Designing a minibinder against the leucine-responsive regulatory protein

A tryptophan, the only one in its chain, sits in a helix at the binding site on the leucine-responsive regulatory protein of Pseudomonadota. Beside that helix runs a β-strand whose backbone is open to hydrogen bonding with a partner, here a minibinder of 74 residues. Nothing has been tested at the bench: every structure and every change in binding is a computed prediction.

Target sequence: MPTKEIDRIDLKILDVLQSDGRITNQRLAERVALSPSACLSRLRMLESSGLIAGYHARIVLEQLRPTVVIYAEVSMKRHVLADFARFDALIQDIPEIVEASRVSGPFDYLLKAVVTDMVEWKELAIALLNETNGVDRVVTYIVMVDAKPFARVPITPSPSATRRLSLQLRPAPAHK

Starting binder: GDGDITGISIVYRRATDEATVEVRDERGRVLLRETFRRAPSSTDEHAGFSRAVDVAEAAYRLFKRQLAARARRR

This is the structural model for those sequences.
């Protein structure tokens, strides 16, 4: 465990910032019941520690141009470290691939791509399918509805959410 | 409306250049399913995938028109 603990005020600062990243320090201080100087000091610490990774605008791209959102499952021909490393490096340089995760299951990667039309997706997918990249299979899903856009992560775990699902993670047995 | 598109997917396997495109409605009914492979005479290594993408694009354009038509008829 880290020797510095994040306290409840720090958690509130993080929560407010997720909803309003452009909030002024004065308003933030008011929201968390601190002086402006104390609030700024805490904010600087959260930033310098790396707990706040950055600030970003969320763009409604379809208001600028035609937009098609794709989720793609990618399966590699072989499950060798070098092929995964090469694929990881490849996708870092493709701005149309906005998210990528290597997942457990019947395929290896779940990609999210944002393109202007399906022709652009075709060209991108064909580039991924180049023989040297070791890709065996691509499954394309066109996103029809953005049912719940990403907005925030839960900063404080909620016992109510756990009880509502009637699911309780059982702790590992104390005796083995 | 009737037969509104709610899902479009392509399954593509590189080894065989076999691509299957499916288009579905709100009830999960398959409105269209087609499978393409590269013709032996084709110089396009991914012709089957390209054909499936063309179908998916057409279906997506129709979906967008269906949405626009509903917004206008309110």
């Amino acid at each position: 465990m880290p020797t510095k603990e994040i306290d409840r005020i720090d958690l509130k600062i993080l929560d407010v910032l997720q909803s309003d990243g452009r909030i002024t320090n004065q308003r933030l201080a008011e929201r968390v019941a601190l002086s402006p100087s104390a609030c700024l000091s805490r904010l600087r610490m959260l930033e310098s520690s790396g707990l706040i990774a950055g600030y970003h605008a969320r763009i409604v791209l379809e208001q600028l141009r035609p937009t098609v959102v794709i989720y793609a499952e990618v399966s590699m021909k072989r499950h060798v470290l070098a092929d995964f490393a090469r694929f990881d490096a490849l996708i870092q340089d493709i701005p149309e691939i906005v998210e990528a995760s290597r997942v457990s299951g019947p395929f290896d990667y779940l990609l999210k791509a944002v393109v202007t039309d399906m022709v652009e997706w075709k060209e991108l997918a064909i580039a991924l399918l180049n023989e040297t990249n070791g890709v065996d299979r691509v499954v394309t899903y066109i996103v029809m509805v953005d049912a719940k856009p990403f907005a925030r992560v839960p900063i404080t775990p909620s016992p109510s959410a756990t009880r509502r699902l009637s699911l309780q993670l059982r702790p590992a047995p104390a005796h083995k | 409306g009737d037969g509104d598109i709610t899902g479009i997917s392509i399954v593509y396997r590189r080894a065989t250049d076999e691509a299957t495109v499916e288009v579905r409605d709100e009830r999960g009914r398959v409105l269209l399913r087609e499978t393409f492979r590269r013709a032996p005479s084709s110089t396009d290594e991914h012709a089957g995938f390209s054909r499936a993408v063309d179908v998916a694009e057409a279906a997506y354009r129709l979906f967008k028109r269906q949405l626009a038509a509903r917004a206008r008829r309110r």

The binder's first strand pairs with the target's strand, along Val138 to Ile142, while its first helix lies against target Met118, Lys122 and their neighbours. Each variant is made from the parent, the best design so far, and judged against it. Edits are carried forward only when a variant ranks higher.

The first variant puts alanine in place of binder Arg14, a loop residue that touches target Leu129, Glu131 and Asp136 and hydrogen-bonds to the backbone of Leu129. Predicted binding is essentially unchanged. Alanine keeps only the contact with Asp136, including a bond between the backbones, which suggests that the long arginine side chain contributes little on balance.

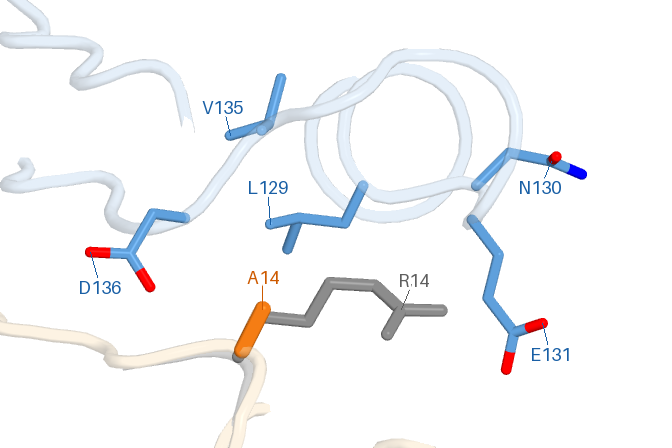
Alanine in place of binder Arg14, with the old side chain gray, the new one orange, and target residues including Leu129, Glu131 and Asp136 blue. Only one of the repeated predictions is pictured each time, with dashes for its possible hydrogen bonds; a bond that most other predictions lack is treated as absent in the text.

The next variant has asparagine in place of both Ser9 and Arg13, and lysine in place of Val53. In the parent, Ser9 touches target Tyr141, Arg13 lies near the like-charged target Arg137, and Val53 rests on target Met118 and Lys122. The combination ranks lower. Asn9 keeps its contact, Asn13 grazes target Asp136, Lys53 adds target Val119, and binder Ser50 gains a hydrogen bond to Lys122. A positive charge beside Lys122 may be costly, although the three edits cannot be separated.

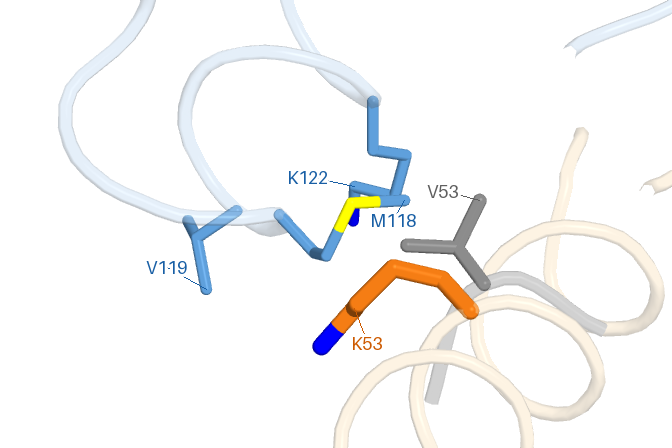
Lysine in place of binder Val53, beside target Met118, Val119 and Lys122.

Binder Val11 lies against target Val139. With leucine in place of Val11, the ranking holds level. The longer side chain meets target Arg137 instead, apparently trading one contact for another of similar worth.

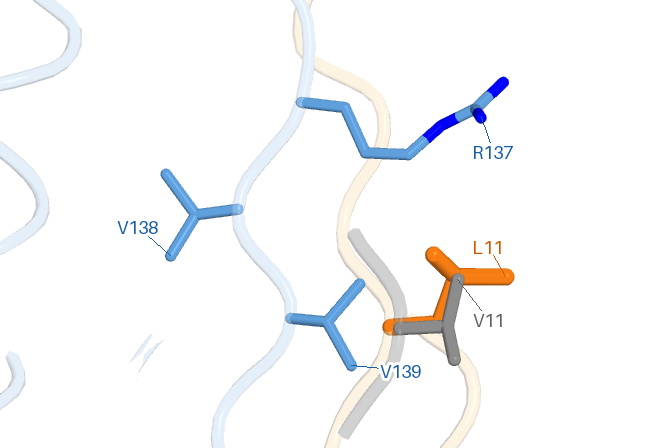
Leucine in place of binder Val11, with target Arg137, Val138 and Val139.

Another variant combines tyrosine in place of Arg14, tryptophan in place of Asp54 and phenylalanine in place of Ala56. Arg14 reaches the target loop around Leu129, Asp54 has no lasting contact, and Ala56 just brushes target Met118 and Ile142. The result is a large predicted loss. Tyr14 hydrogen-bonds to the backbones of target Ala125 and Leu129, Phe56 presses on Met118 and Ile142, and Trp54 finds no steady partner. Meanwhile binder Ile8 loses its backbone bond to Ile142, and binder Tyr12 leaves Leu129. The added bulk may make local contacts at the expense of strand pairing.

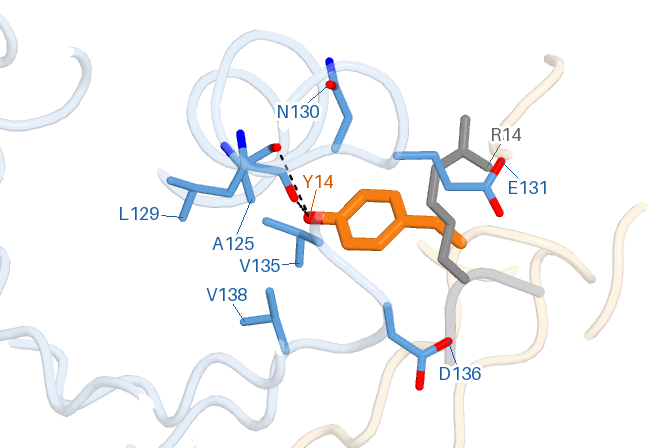
Tyrosine in place of binder Arg14, among target residues including Ala125, Leu129 and Asp136.

Phenylalanine in place of Ser9, methionine in place of Ala56 and tyrosine in place of Phe63 come together next. Ser9 contacts target Tyr141, Ala56 skims target Met118 and Ile142, and Phe63 leans on target Met144. The modelled interface deteriorates. Phe9 stays on Tyr141, Met56 settles against target Met118, Thr140 and Ile142, and Tyr63 bonds to the backbone of Met144, but binder Phe49 loses target Ile126. A larger residue at position 56 may displace the binder's helix, though no variant tests this alone.

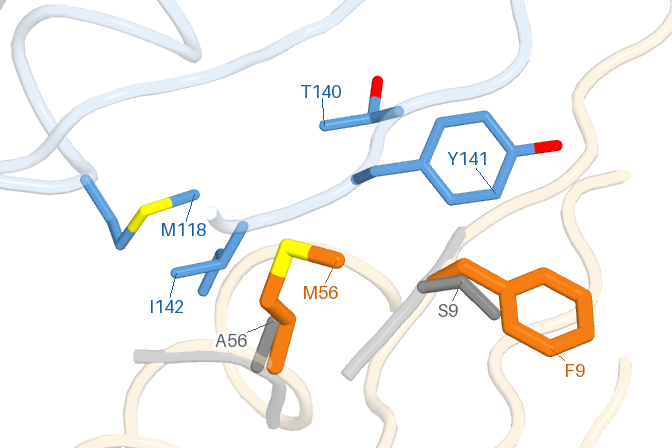
Methionine in place of binder Ala56 and phenylalanine in place of Ser9, with target Met118, Thr140, Tyr141 and Ile142.

In a binder loop, His46 touches target Ile126. Tyrosine in place of His46 is predicted to boost binding, and this variant becomes the parent. Tyr46 keeps Ile126, reaches target Leu129 and hydrogen-bonds to its backbone. The longer ring, tipped with a hydroxyl, probably suits a spot where nonpolar side chains adjoin accessible backbone.

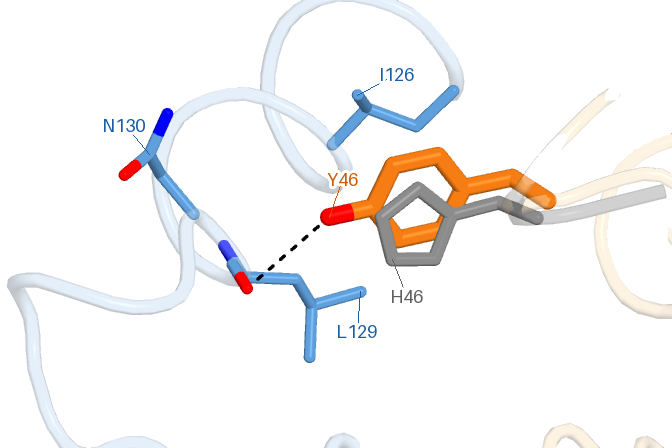
Tyrosine in place of binder His46, beside target Ile126, Leu129 and Asn130.

Isoleucine in place of Ser9 changes the binder residue facing target Tyr141. There is no clear predicted gain or loss. Isoleucine touches the same ring, so extra nonpolar surface seems to earn little here.

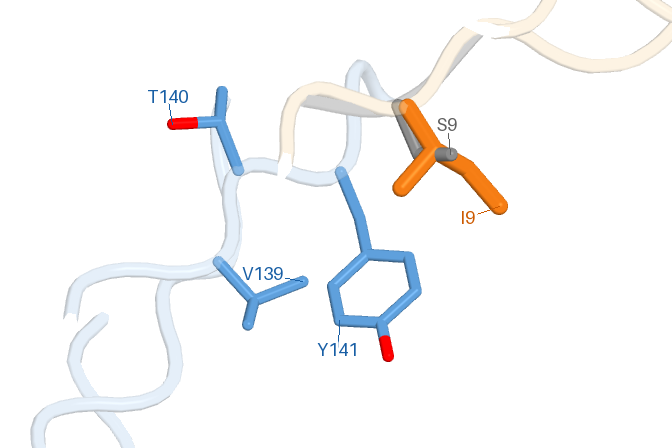
Isoleucine in place of binder Ser9, with target Val139, Thr140 and Tyr141.

In the current parent, Arg13 forms a salt bridge with target Asp136 while lying close to target Arg137. Tyrosine in place of Arg13 ranks about the same. The ring lies against Arg137, and losing an attraction may roughly cancel the relief of losing a repulsion.

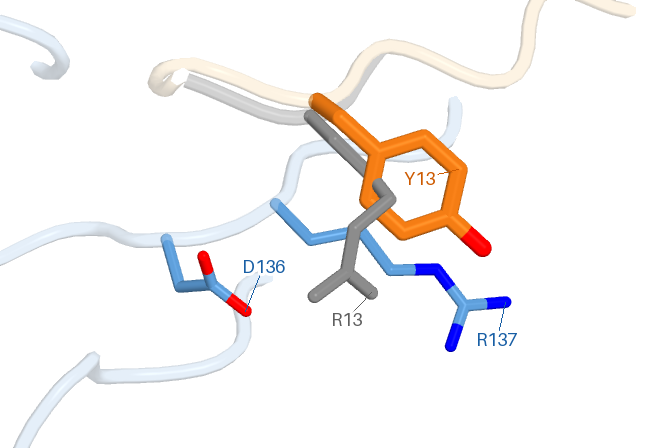
Tyrosine in place of binder Arg13, near target Asp136 and Arg137.

The following variant carries glutamate in place of Ile8, phenylalanine in place of Tyr12 and leucine in place of Tyr60. Ile8 contacts target Ile142 and Met144, Tyr12 touches target Leu129, and Tyr60 covers target Val68 and Ile142. It ranks far lower. The new residues keep the same partners, although binder Arg13 loses its salt bridge and binder Arg14 no longer rests against Leu129. A charge among nonpolar side chains and a smaller residue at position 60 are both plausible causes.

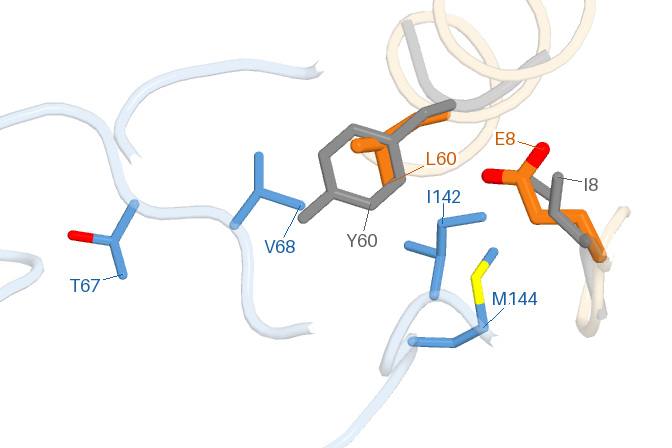
Glutamate in place of binder Ile8 and leucine in place of Tyr60, with target Val68, Ile142 and Met144.

Histidine in place of Arg13 again alters the binder residue beside target Asp136 and Arg137. Predicted binding stays much as it was. Like tyrosine, histidine gives up the salt bridge and rests on Arg137, consistent with the same balance of charges.

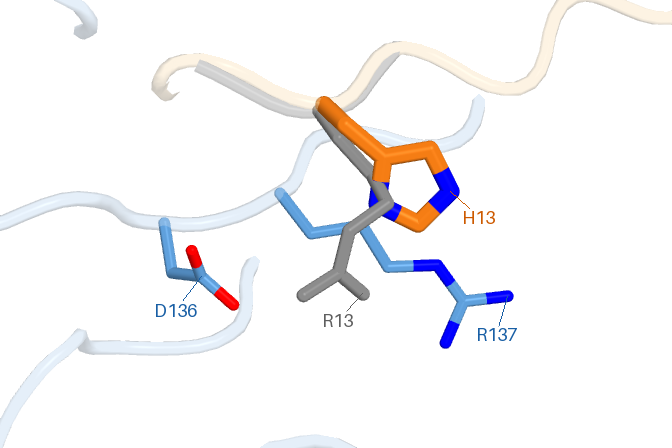
Histidine in place of binder Arg13, near target Asp136 and Arg137.

Next come serine in place of Glu45, tyrosine in place of Phe49 and aspartate in place of Glu57. Glu45 lies near the like-charged target Glu131, Phe49 sits on target Lys122, Ala125 and Ile126, and Glu57 touches target Met118. Together the edits are predicted to diminish binding. Ser45 has no stable contact, the other two keep their partners, and binder Arg14 stops leaning on target Leu129. The contacts explain little, though a hydroxyl at position 49 might be awkward to bury.

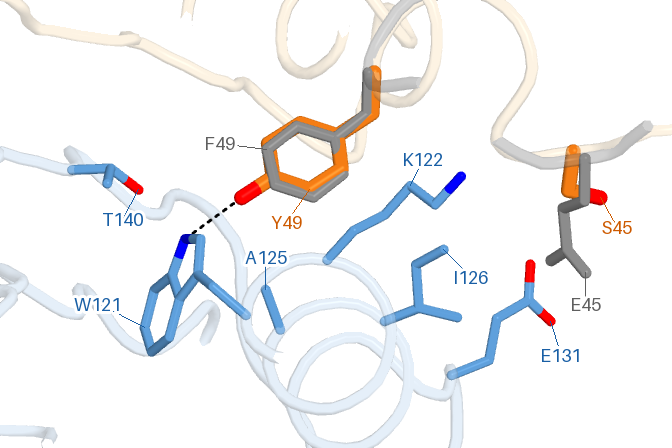
Tyrosine in place of binder Phe49 and serine in place of Glu45, with target Lys122, Ala125, Ile126 and Glu131.

Glutamine in place of binder Glu57 removes a charge next to target Met118. The ranking scarcely moves. Gln57 keeps the contact and adds a hydrogen bond to the backbone of Met118, perhaps one that merely replaces a bond to water.

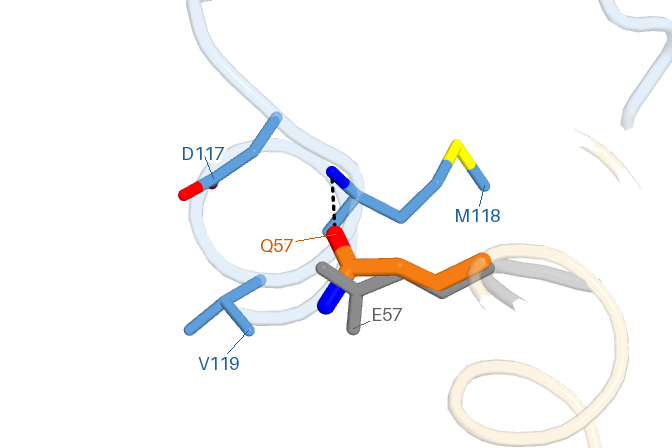
Glutamine in place of binder Glu57, beside target Asp117, Met118 and Val119.

A further variant has methionine in place of Ile8, glutamine in place of Ser9 and tryptophan in place of Phe49. The first two positions contact target Tyr141, Ile142 and Met144 between them, while Phe49 lies on the target helix. The predicted effect is neutral. Trp49 reaches target Trp121 and bonds to the backbone of target Lys122, which also gains a salt bridge with binder Asp54. Gln9 stays on Tyr141, but Met8 lacks the backbone bond to Ile142. Gains at the helix may offset a loss at the strand.

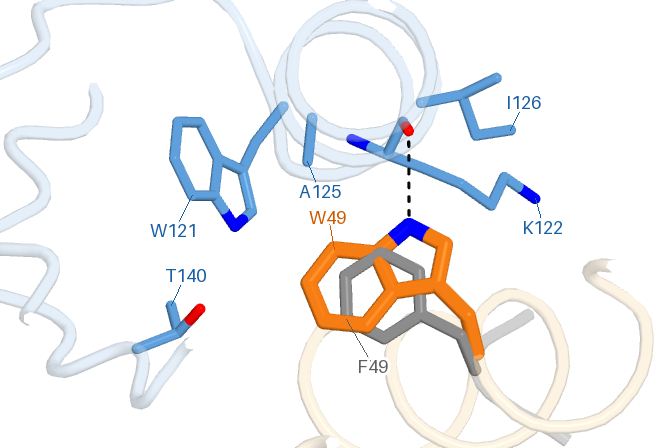
Tryptophan in place of binder Phe49, with target Trp121, Lys122, Ala125 and Ile126.

Binder Ile10 pairs through its backbone with target Thr140. Tyrosine in place of Ile10 brings a large predicted loss. Yet the pairing survives, and the ring touches target Met118 and Thr140 and hydrogen-bonds to target Trp121, while binder Arg14 loses its packing against target Leu129. This lone edit probably forces too large a side chain between the proteins, and it shows that added contacts need not mean a better fit.

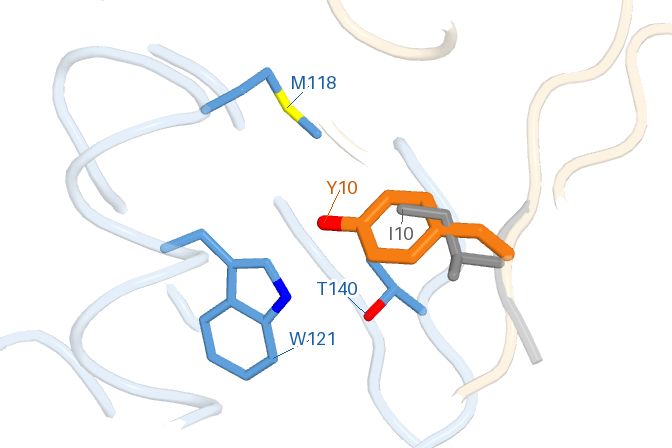
Tyrosine in place of binder Ile10, among target Met118, Trp121 and Thr140.

Leucine in place of both Thr6 and Gly7 is combined with valine in place of Phe63. Thr6 and Gly7 only graze target Met144, whereas Phe63 rests against it. This variant ranks lower. Neither leucine makes more than a glancing contact, and Val63 still meets Met144. Valine may cover the methionine less well than a ring does, or the strand may need glycine's flexibility.

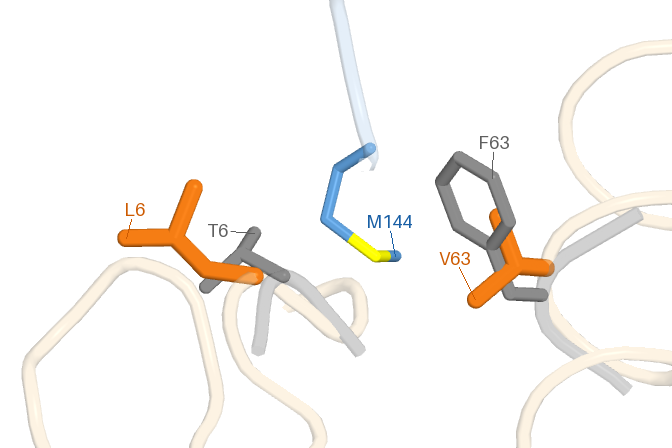
Valine in place of binder Phe63 and leucine in place of Thr6, around target Met144.

Three neighbours then change at once, with histidine in place of Tyr12, phenylalanine in place of Arg13 and proline in place of Arg14. Tyr12 and Arg14 touch target Leu129, and Arg13 and Arg14 form salt bridges with target Asp136 and Glu131 respectively. The modelled interface improves, and all three edits join Tyr46 in the new parent. His12 keeps the backbone bond to target Val138, Phe13 lies on target Arg137, and Pro14 meets target Asn130. The salt bridges and Arg14's hydrogen bonds are gone, and Tyr46 no longer packs against Leu129, so contacts alone do not explain the gain. Proline may stiffen the loop in a useful shape, but no single edit can take the credit.

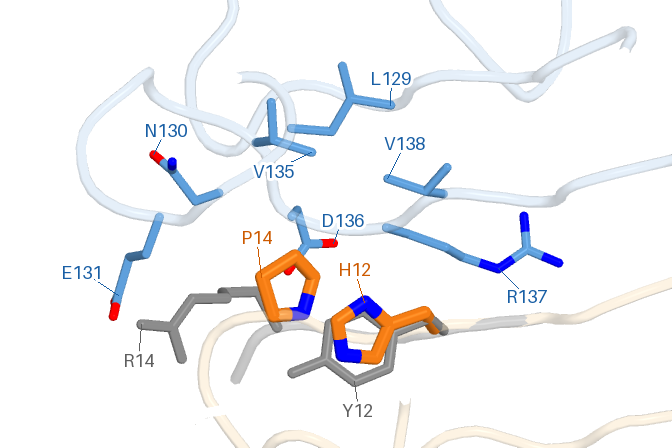
Proline in place of binder Arg14 and histidine in place of Tyr12, with target residues including Leu129, Asn130, Asp136 and Val138.

Binder Thr6 makes only slight contact with target Met144. Valine in place of Thr6 leaves predicted binding about where it was. Valine is just as marginal a neighbour, which probably explains the indifference.

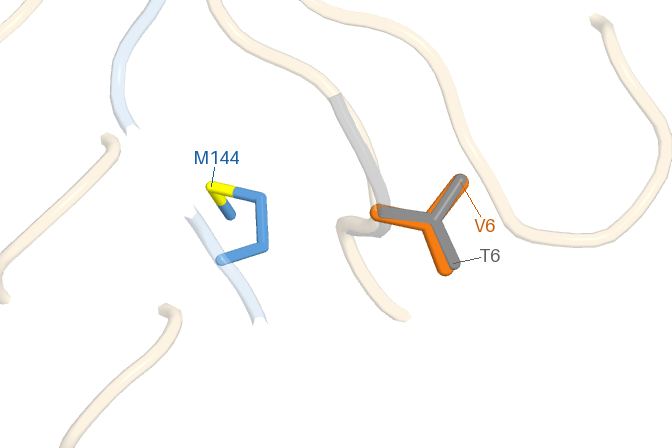
Valine in place of binder Thr6, near target Met144.

Another variant brings threonine in place of Ile8, histidine in place of Phe49 and methionine in place of Ser50. Ile8 lies on target Ile142 and Met144, Phe49 covers target Lys122, Ala125 and Ile126, and Ser50 brushes Lys122. The predicted loss is large. The binder can no longer be placed reliably on the target, so its new contacts are unknown. Making two nonpolar contact residues smaller and more polar may weaken strand and helix together.

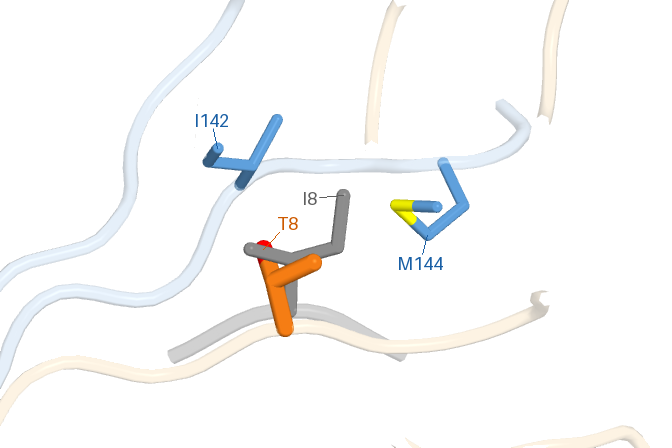
Threonine in place of binder Ile8, with target Ile142 and Met144.

The best design overall carries histidine in place of Tyr12, phenylalanine in place of Arg13, proline in place of Arg14 and tyrosine in place of His46. It ranks far higher than the starting binder, and its interface is predicted with confidence.

Final binder: GDGDITGISIVHFPATDEATVEVRDERGRVLLRETFRRAPSSTDEYAGFSRAVDVAEAAYRLFKRQLAARARRR

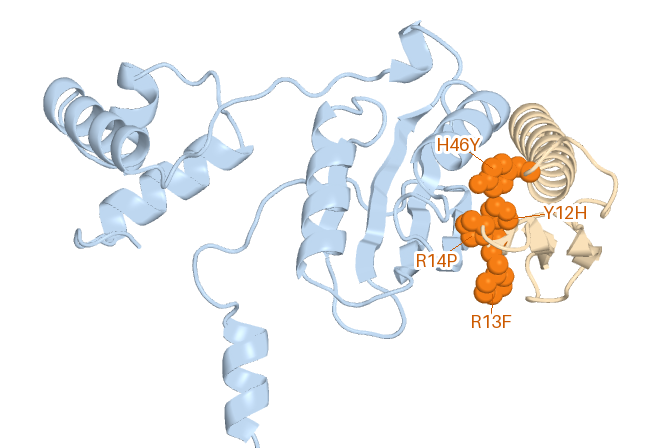
The whole final complex, with the target pale blue, the binder pale orange and the side chains that differ from the start as orange spheres.

The predictions favor a binder that pairs its backbone at positions 8, 10 and 12 with target Ile142, Thr140 and Val138, and surrounds that pairing with largely nonpolar packing. Binder Ile8, Tyr60 and Phe63 cover the patch of target Val68, Ile142 and Met144, while binder Phe49 and Val53 offer an aromatic ring and a compact nonpolar side chain to the target helix. Tyrosine at binder position 46, beside target Ile126, is the one edit with a predicted gain on its own; His12, Phe13 and Pro14 are favored as a set. Binder positions 6, 9, 11, 13 and 57 tolerate the single edits tried.

The clearest thing to avoid is a bulky ring such as tyrosine at binder position 10. With less certainty, because the edits come in groups, the predictions also disfavor charged or polar residues at position 8, lysine at 53, large side chains at 56 and smaller ones at 60 and 63. On this target, preserving the fit of the paired strands appears to matter more than adding contacts.